Designing a nanobody against a Clostridium DUF2922 domain

How can a binder cover a greasy patch while also satisfying the polar backbone around it? That is the problem posed by this site on a DUF2922 domain-containing protein from Clostridium, where aliphatic and aromatic side chains lie among charged residues and exposed peptide groups. The structures and binding effects described here may be plausible, but all are computed rather than measured.

Target sequence: MSNILSISFITSNGSKASLSIADVRENITKEEIENLMNLIIRKGYFETKNGSLIAINAAKIVKKEENKVI

Starting nanobody: EVQLLESGGGLVQPGGSLRLSCAASGFTFSDDVMSWVRQAPGKGPEWVSGIFPGGLGTYYARSVEGRFTISRDNSKNTLYLQMNSLRAEDTAVYYCAKNATPYLDGTDVTYDHRGQGTLVTVSS

Co-folded model of the target and the binder:
Amino acid sequence: MSNILSISFITSNGSKASLSIADVRENITKEEIENLMNLIIRKGYFETKNGSLIAINAAKIVKKEENKVI
Amino acid sequence: EVQLLESGGGLVQPGGSLRLSCAASGFTFSDDVMSWVRQAPGKGPEWVSGIFPGGLGTYYARSVEGRFTISRDNSKNTLYLQMNSLRAEDTAVYYCAKNATPYLDGTDVTYDHRGQGTLVTVSS
Repeated sequence: MSNILSISFITSNGSKASLSIADVRENITKEEIENLMNLIIRKGYFETKNGSLIAINAAKIVKKEENKVI
Repeated sequence: EVQLLESGGGLVQPGGSLRLSCAASGFTFSDDVMSWVRQAPGKGPEWVSGIFPGGLGTYYARSVEGRFTISRDNSKNTLYLQMNSLRAEDTAVYYCAKNATPYLDGTDVTYDHRGQGTLVTVSS
């Protein structure tokens, strides 16, 4: 079972943009998440139709569990 | 100097699998985001997948999500792409890249093209 890290940013034109990251370590910390998001902004790893990612908006970890009933 | 050497391509039938490798040198591999980018004949580059350092996670283009798995082995300075359920539209030369900059909607990518790539042909 993998964790999905859902992160979002403010773009240069003021919009919000989101990215889902799979296969996140189970022991990932808030500090590591913030450092990753800041790295993404600093290095410019992504572009969007609404410009570059310029600021952190939000982050959450989504866990998926499957219960086979058949 | 940065060197990237892709391998593992070949001819495969639809529904088949291949595992690509990329041997990296000349930089601190464990500290970088690494990506796979592909280019079909006569088309522009298409970003496929990326992997963050430090176990921080992976991300995929929608066209390959659920079929492809990116991984890395920092002890061997090697990036991998496991490709399952291959389709004809996956036919392309596959390149590994550091510092690729895809658009989040998958419409474009900028990357520093260093290796020769490895050809994957999916044909019945």

Numbering runs sequentially along each chain, not by an antibody scheme. At the start, the binder's CDR2 meets the target's L19 to I28 stretch, helix residues L36 and I40, and F46. CDR3 follows the target loop from F46 to K49, and V33 of CDR1 touches target Y45. Every mutation is in the binder, and each mutant is made from the best design so far.

Problem. What do G57M and L104R together do to the binder's affinity for the target?

Solution. They lower predicted affinity, so the starting design stays. G57 in CDR2 lightly brushes target residues I21 to V24, while L104 in CDR3 rests against target F46 and T48 and shares a backbone hydrogen bond with E47. The mutant cannot be placed reliably on the target, and neither mutation can be blamed alone.

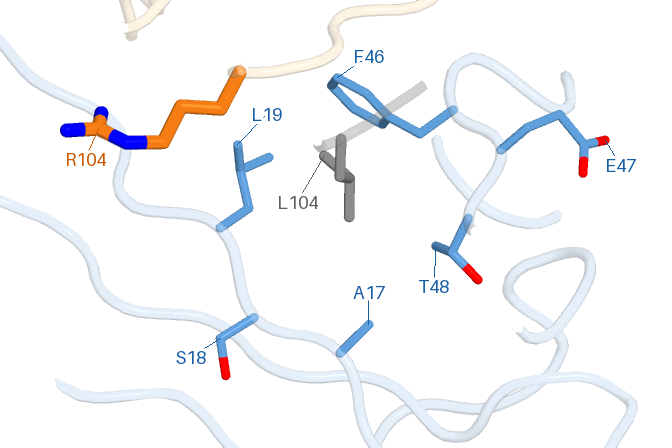
L104R, overlaid on the earlier design's pose near target F46, E47 and T48, with the old side chain gray, the new one orange and target residues blue. Each close-up shows one of several predicted models, with close polar atoms joined by dashes; some don't hold up in repeat predictions, and the text doesn't count them.

Problem. Which better describes the T58S, P102M mutant: a stronger binder than the best design so far, or a weaker one?

Solution. A stronger binder, as modelled, and both mutations are carried forward. S58 keeps the backbone pairing with target A22 but loses threonine's other hydrogen bonds to A22 and D23. M102 preserves the contacts with target F46 and E47 and adds a backbone hydrogen bond with Y45, plausibly because it has the amide hydrogen that proline lacks. That may outweigh the contacts lost by binder T101 with F46 and binder Y103 with T48, though neither mutation is tested alone.

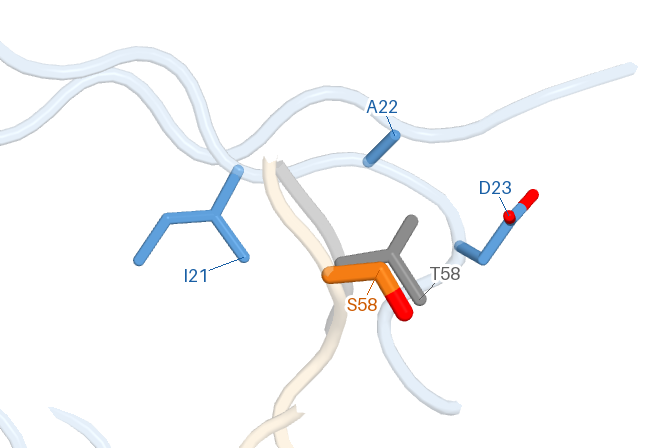
T58S beside target I21, A22 and D23.

Problem. Determine whether the G55W, A100W mutant retains, exceeds, or falls short of the binding of the best design so far.

Solution. It is predicted to fall far short. W55 leans on target R25 but gives up glycine's backbone hydrogen bond to it. W100 goes from alanine's faint touch on target Y45 to fuller contact with Y45 and F46. Elsewhere, despite some new contacts, binder D105 loses target T48 and K49, and binder K98 approaches the like charge of target K43. The added bulk seems a poor trade for these disturbances.

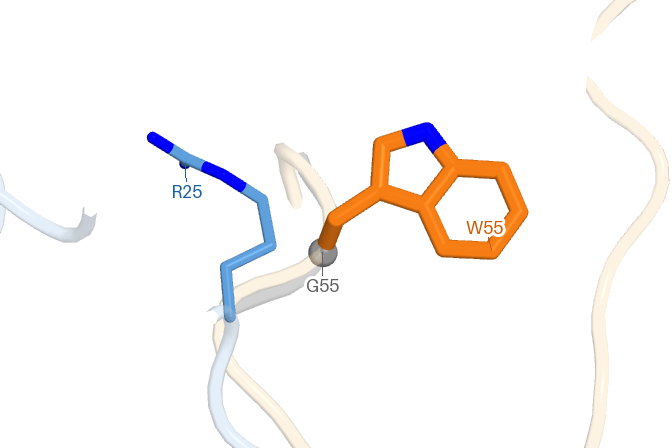
G55W beside target R25.

Problem. I'm deciding whether to order the G57S mutant. Does it bind better or worse than the best design so far?

Solution. Worse; predicted binding drops sharply. Glycine sits close to target I21 through V24, and with serine no dependable arrangement of the complex emerges. Since so small a side chain is costly, the position probably needs glycine's compactness or its unusual backbone angles.

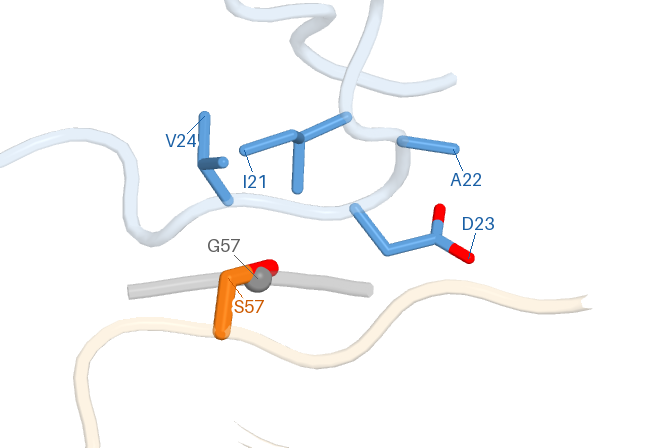
G57S beside target I21, A22, D23 and V24.

Problem. Would the binder bind better or worse after G57W and A100W?

Solution. Much worse, according to the prediction. W57 reaches well beyond glycine's light contacts, meeting target L5, I21, V24, I28, E32 and L36, while W100 only grazes Y45 and F46. However, binder F52 loses I21, and binder L56 loses I28 and L36. The indole at 57 appears to displace its neighbours from a surface they already cover.

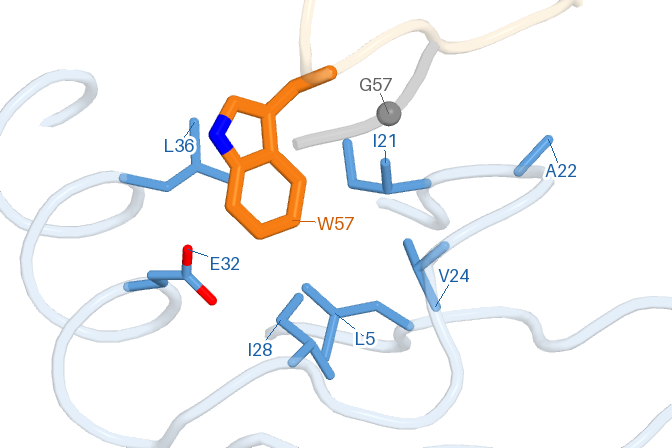
G57W among target L5, I21, V24, I28, E32 and L36.

Problem. Estimate whether Y59H improves, impairs, or maintains binding.

Solution. It is expected to impair binding. This CDR2 histidine keeps tyrosine's contact with target F46, adds L19 and hydrogen-bonds to the S20 backbone. Over in CDR3, though, binder D105 lets go of target T48 and K49, which may cancel the local gain.

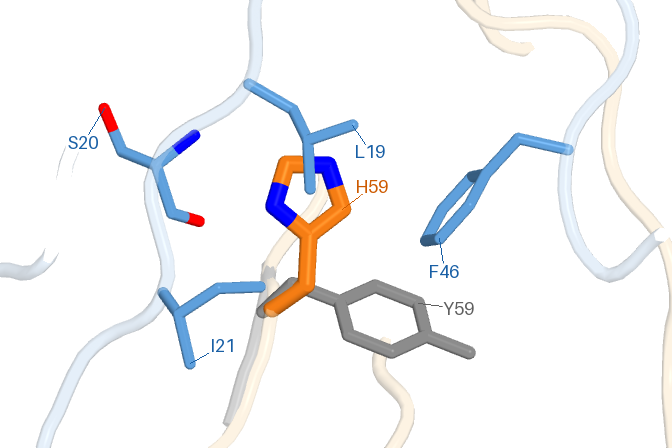
Y59H with target L19, S20, I21 and F46.

Problem. What do G55L and T101V do to affinity?

Solution. Nothing meaningful; predicted affinity holds steady, and neither is kept. L55 only skims target R25, losing the backbone hydrogen bond. In CDR3, V101 exchanges threonine's hydrogen bond to the target G44 backbone and its contact with Y45 for contact with E47. The effects may be small or may offset each other.

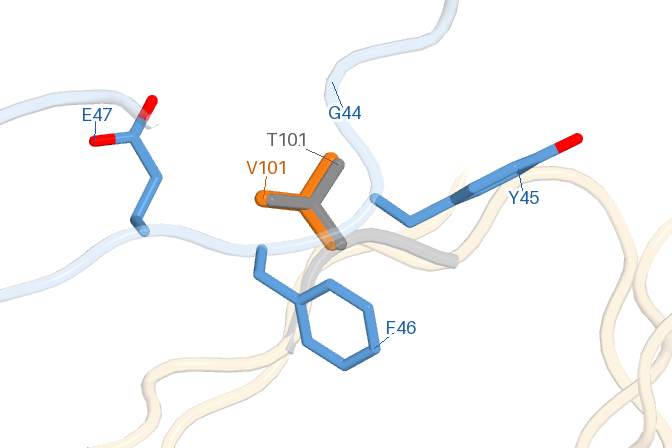
T101V along target G44, Y45, F46 and E47.

Problem. Is the T101M, M102P mutant a stronger binder than the best design so far, or a weaker one?

Solution. A far weaker one, by prediction. M101 lies along target G44, Y45 and E47 but lacks threonine's hydrogen bond, and restoring P102 removes the backbone bond with Y45. Binder N99 gains a hold on Y45, while binder D105 loosens from T48 and K49. The result fits a role for the amide hydrogen at 102 without isolating it.

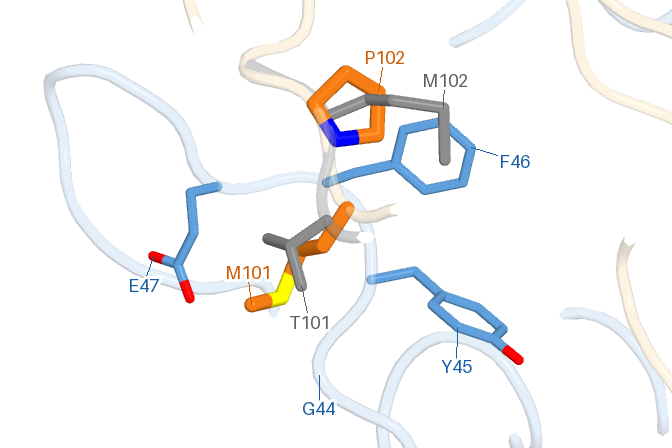
T101M and M102P along target G44 to E47.

Problem. Determine whether the G57T, Y103S mutant retains, exceeds, or falls short of the binding of the best design so far.

Solution. Its computed binding falls far short. The mutations replace the glycine beside target I21 to V24 and remove a CDR3 ring that lies against target E47. The new contacts are too uncertain to read, but G57S suggests that losing the glycine could suffice.

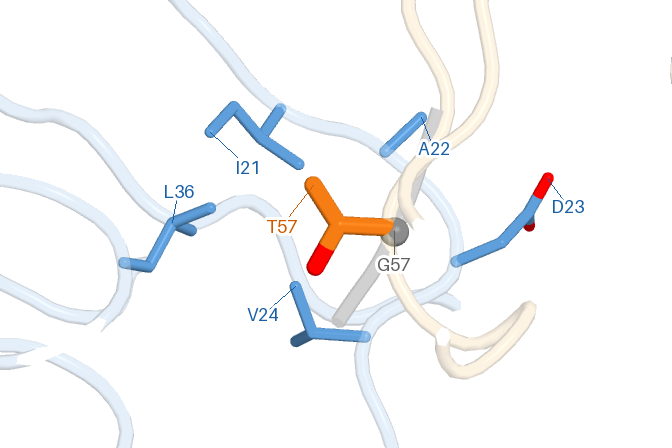
G57T, overlaid on the earlier design's pose, near target I21 to V24 and L36.

Problem. I'm considering ordering the N99Y, T101I mutant. Does it bind better or worse than the best design so far?

Solution. Better; predicted binding improves, and both mutations are kept. Where N99 hardly reaches target Y45, the longer Y99 lies against it and hydrogen-bonds to the K43 backbone. I101 trades target G44 and Y45 for E47, as valine does, and binder M102 gains contact with Y45. Tyrosine's ring and hydroxyl plausibly suit this partly aromatic, partly polar spot, but the credit belongs to the pair.

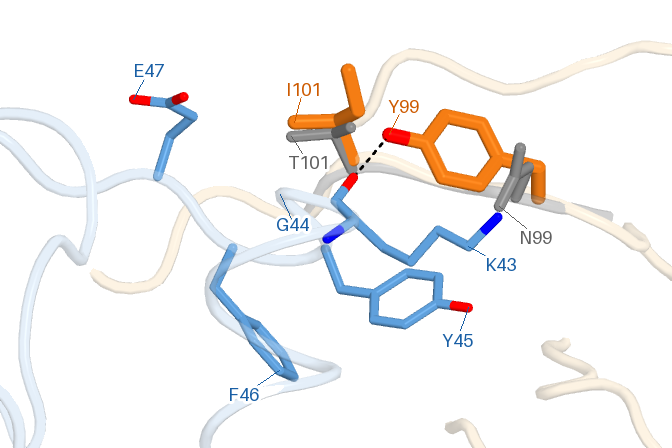
N99Y and T101I along target K43 to E47.

Problem. Would the binder bind better or worse after V33P?

Solution. Better, as computed, so P33 is carried forward. Like valine, this CDR1 proline touches target Y45. Binder Y59 picks up target L19, while binder M102 loses its extra contact with Y45. These shifts do not clearly explain the gain; proline may help by stiffening the backbone.

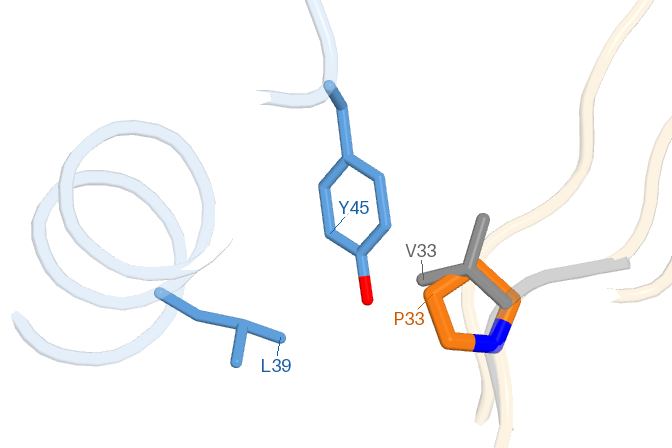
V33P near target L39 and Y45.

Problem. Estimate whether M102R improves, impairs, or maintains binding.

Solution. It is predicted to impair binding severely. Arginine keeps methionine's backbone hydrogen bonds with target Y45 and E47 and its contact with F46, so the contacts offer no explanation. One possibility is the cost of drawing a charge out of water and onto a hydrophobic surface.

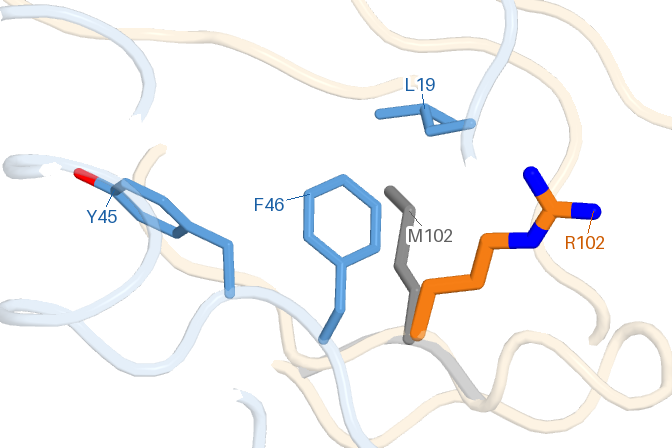
M102R near target L19, Y45 and F46.

Problem. What does G54Y do to the binder's affinity for the target?

Solution. It lowers modelled affinity. The backbone at this CDR2 position hydrogen-bonds to target R25 either way, and the ring finds no partner. With contacts unchanged, the cause is unclear, though the loop may prefer glycine's flexibility.

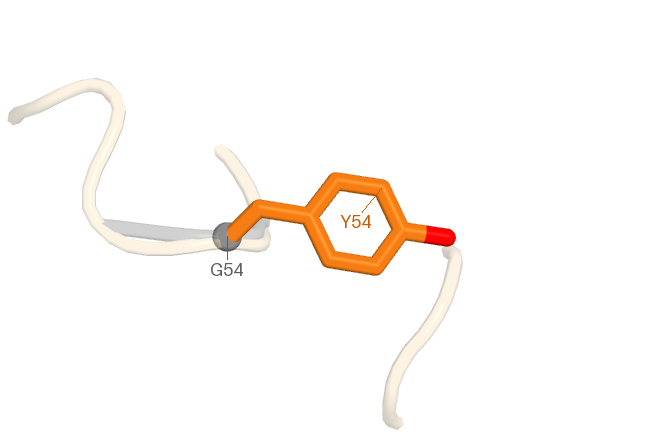
G54Y, with no target residue close enough to be drawn.

Problem. Which better describes the S58Y, I101Y mutant: stronger than the best design so far, or weaker?

Solution. Much weaker, in the prediction. S58 pairs with the backbone of target A22 and I101 touches target E47, but the mutant has no trustworthy bound position. Either large ring might obstruct the close approach that backbone pairing requires.

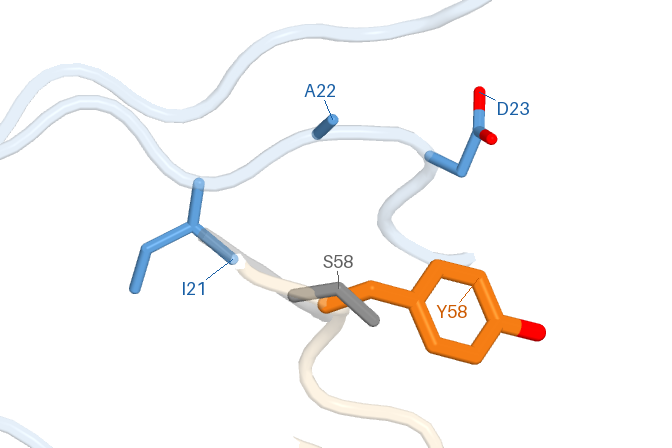
S58Y beside target I21, A22 and D23.

Problem. Determine whether the Y59P, Y99K mutant retains, exceeds, or falls short of the binding of the best design so far.

Solution. It is expected to fall far short. P59 keeps target L19 but exchanges F46 for I21. K99 makes no lasting contact, forfeiting tyrosine's hold on target K43 and Y45, although binder F52 now reaches Y45. Losing either aromatic ring could matter, as could repulsion between the lysines.

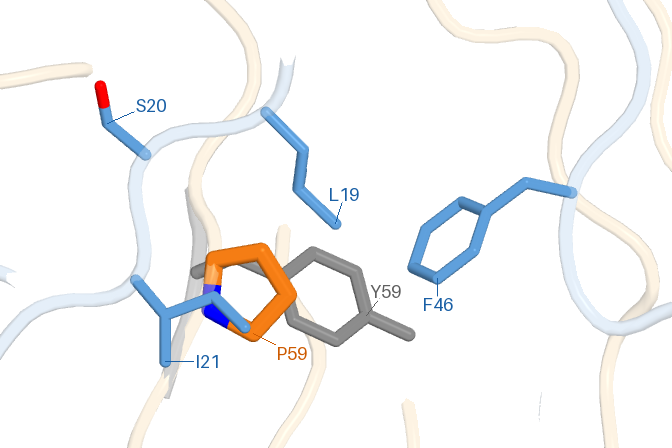
Y59P with target L19, S20, I21 and F46.

Problem. Suppose I order the F52W, L104A mutant. Does it bind better or worse than the best design so far?

Solution. Worse; computed binding drops steeply, and the mutant's placement is unresolved. F52 in CDR2 nestles among target I21, L36, I40 and F46, while L104 covers target F46 and T48. Tryptophan may overfill the first site and alanine underfill the second, but their effects cannot be separated.

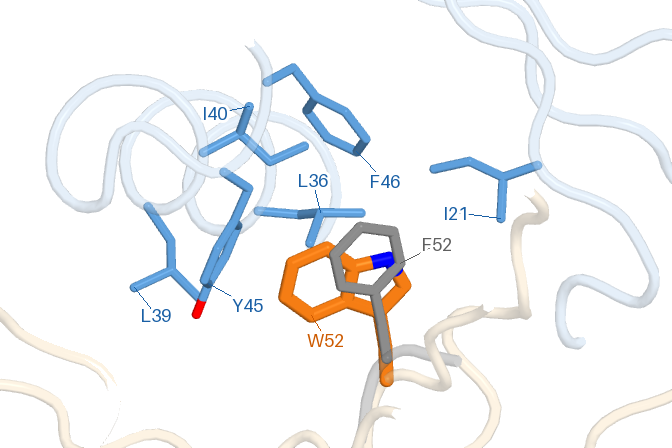
F52W among target I21, L36, L39, I40, Y45 and F46.

Problem. Would the binder bind better or worse after M102V?

Solution. Far worse, as modelled. Valine, like methionine, touches target F46 and makes backbone hydrogen bonds with Y45 and E47, so the contacts again leave the loss unexplained. Taken with arginine and proline, this suggests that an amide hydrogen is not enough, and that a flexible, unbranched, nonpolar side chain also matters.

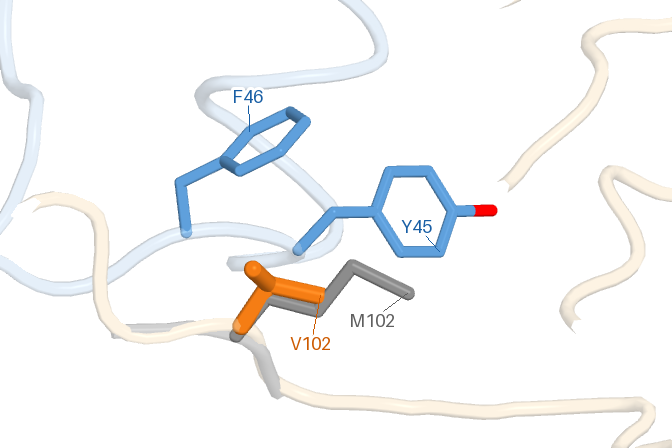
M102V beside target Y45 and F46.

Problem. Estimate whether D105L improves, impairs, or maintains binding.

Solution. It is predicted to impair binding greatly. This CDR3 aspartate touches target T48 and K49 and hydrogen-bonds to the K49 backbone. Leucine merely rests against K49. The lost hydrogen bond, and perhaps the lost negative charge near a lysine, probably account for the drop.

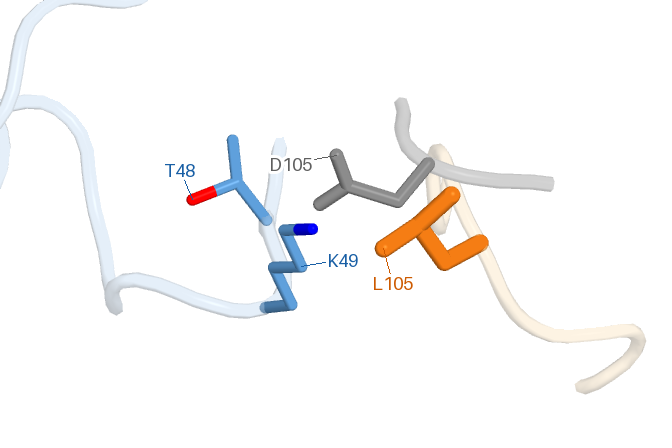
D105L beside target T48 and K49.

The best design overall carries V33P, T58S, N99Y, T101I and P102M. It is predicted to bind far better than the start, and its interface is modelled with confidence.

Final sequence: EVQLLESGGGLVQPGGSLRLSCAASGFTFSDDPMSWVRQAPGKGPEWVSGIFPGGLGSYYARSVEGRFTISRDNSKNTLYLQMNSLRAEDTAVYYCAKYAIMYLDGTDVTYDHRGQGTLVTVSS

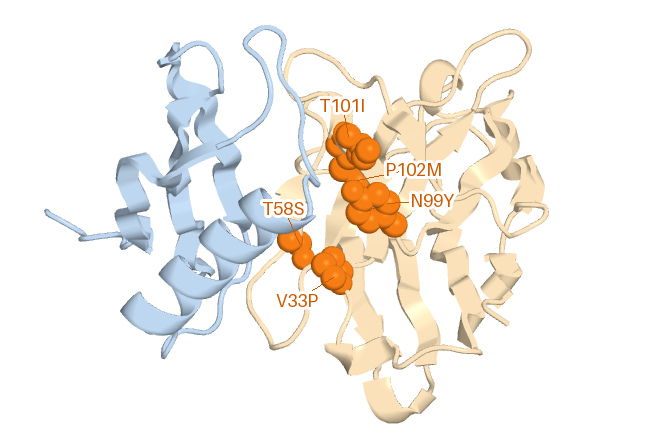
The whole final complex, with the target pale blue, the binder pale orange and side chains that differ from the start as orange spheres.

The predictions favor a binder that pairs with the target's exposed backbone while covering the hydrophobic surface alongside. In CDR2, that means F52 and L56 against the patch around target L36, tyrosine at 59 against L19 and F46, and a small residue at 58 paired with A22. Glycine is strongly favored at 57, and the glycines at 54 and 55 present their backbone to target R25.

Along the target's K43 to K49 loop, the predictions favor proline at binder position 33, tyrosine at 99 together with isoleucine at 101, methionine at 102 and aspartate at 105, with Y103 and L104 completing the contact. They disfavor each side chain tried at 57, arginine or valine at 102, histidine at 59 and leucine at 105. They also argue against adding aromatic bulk to CDR2, or gaining new contacts at the expense of established ones.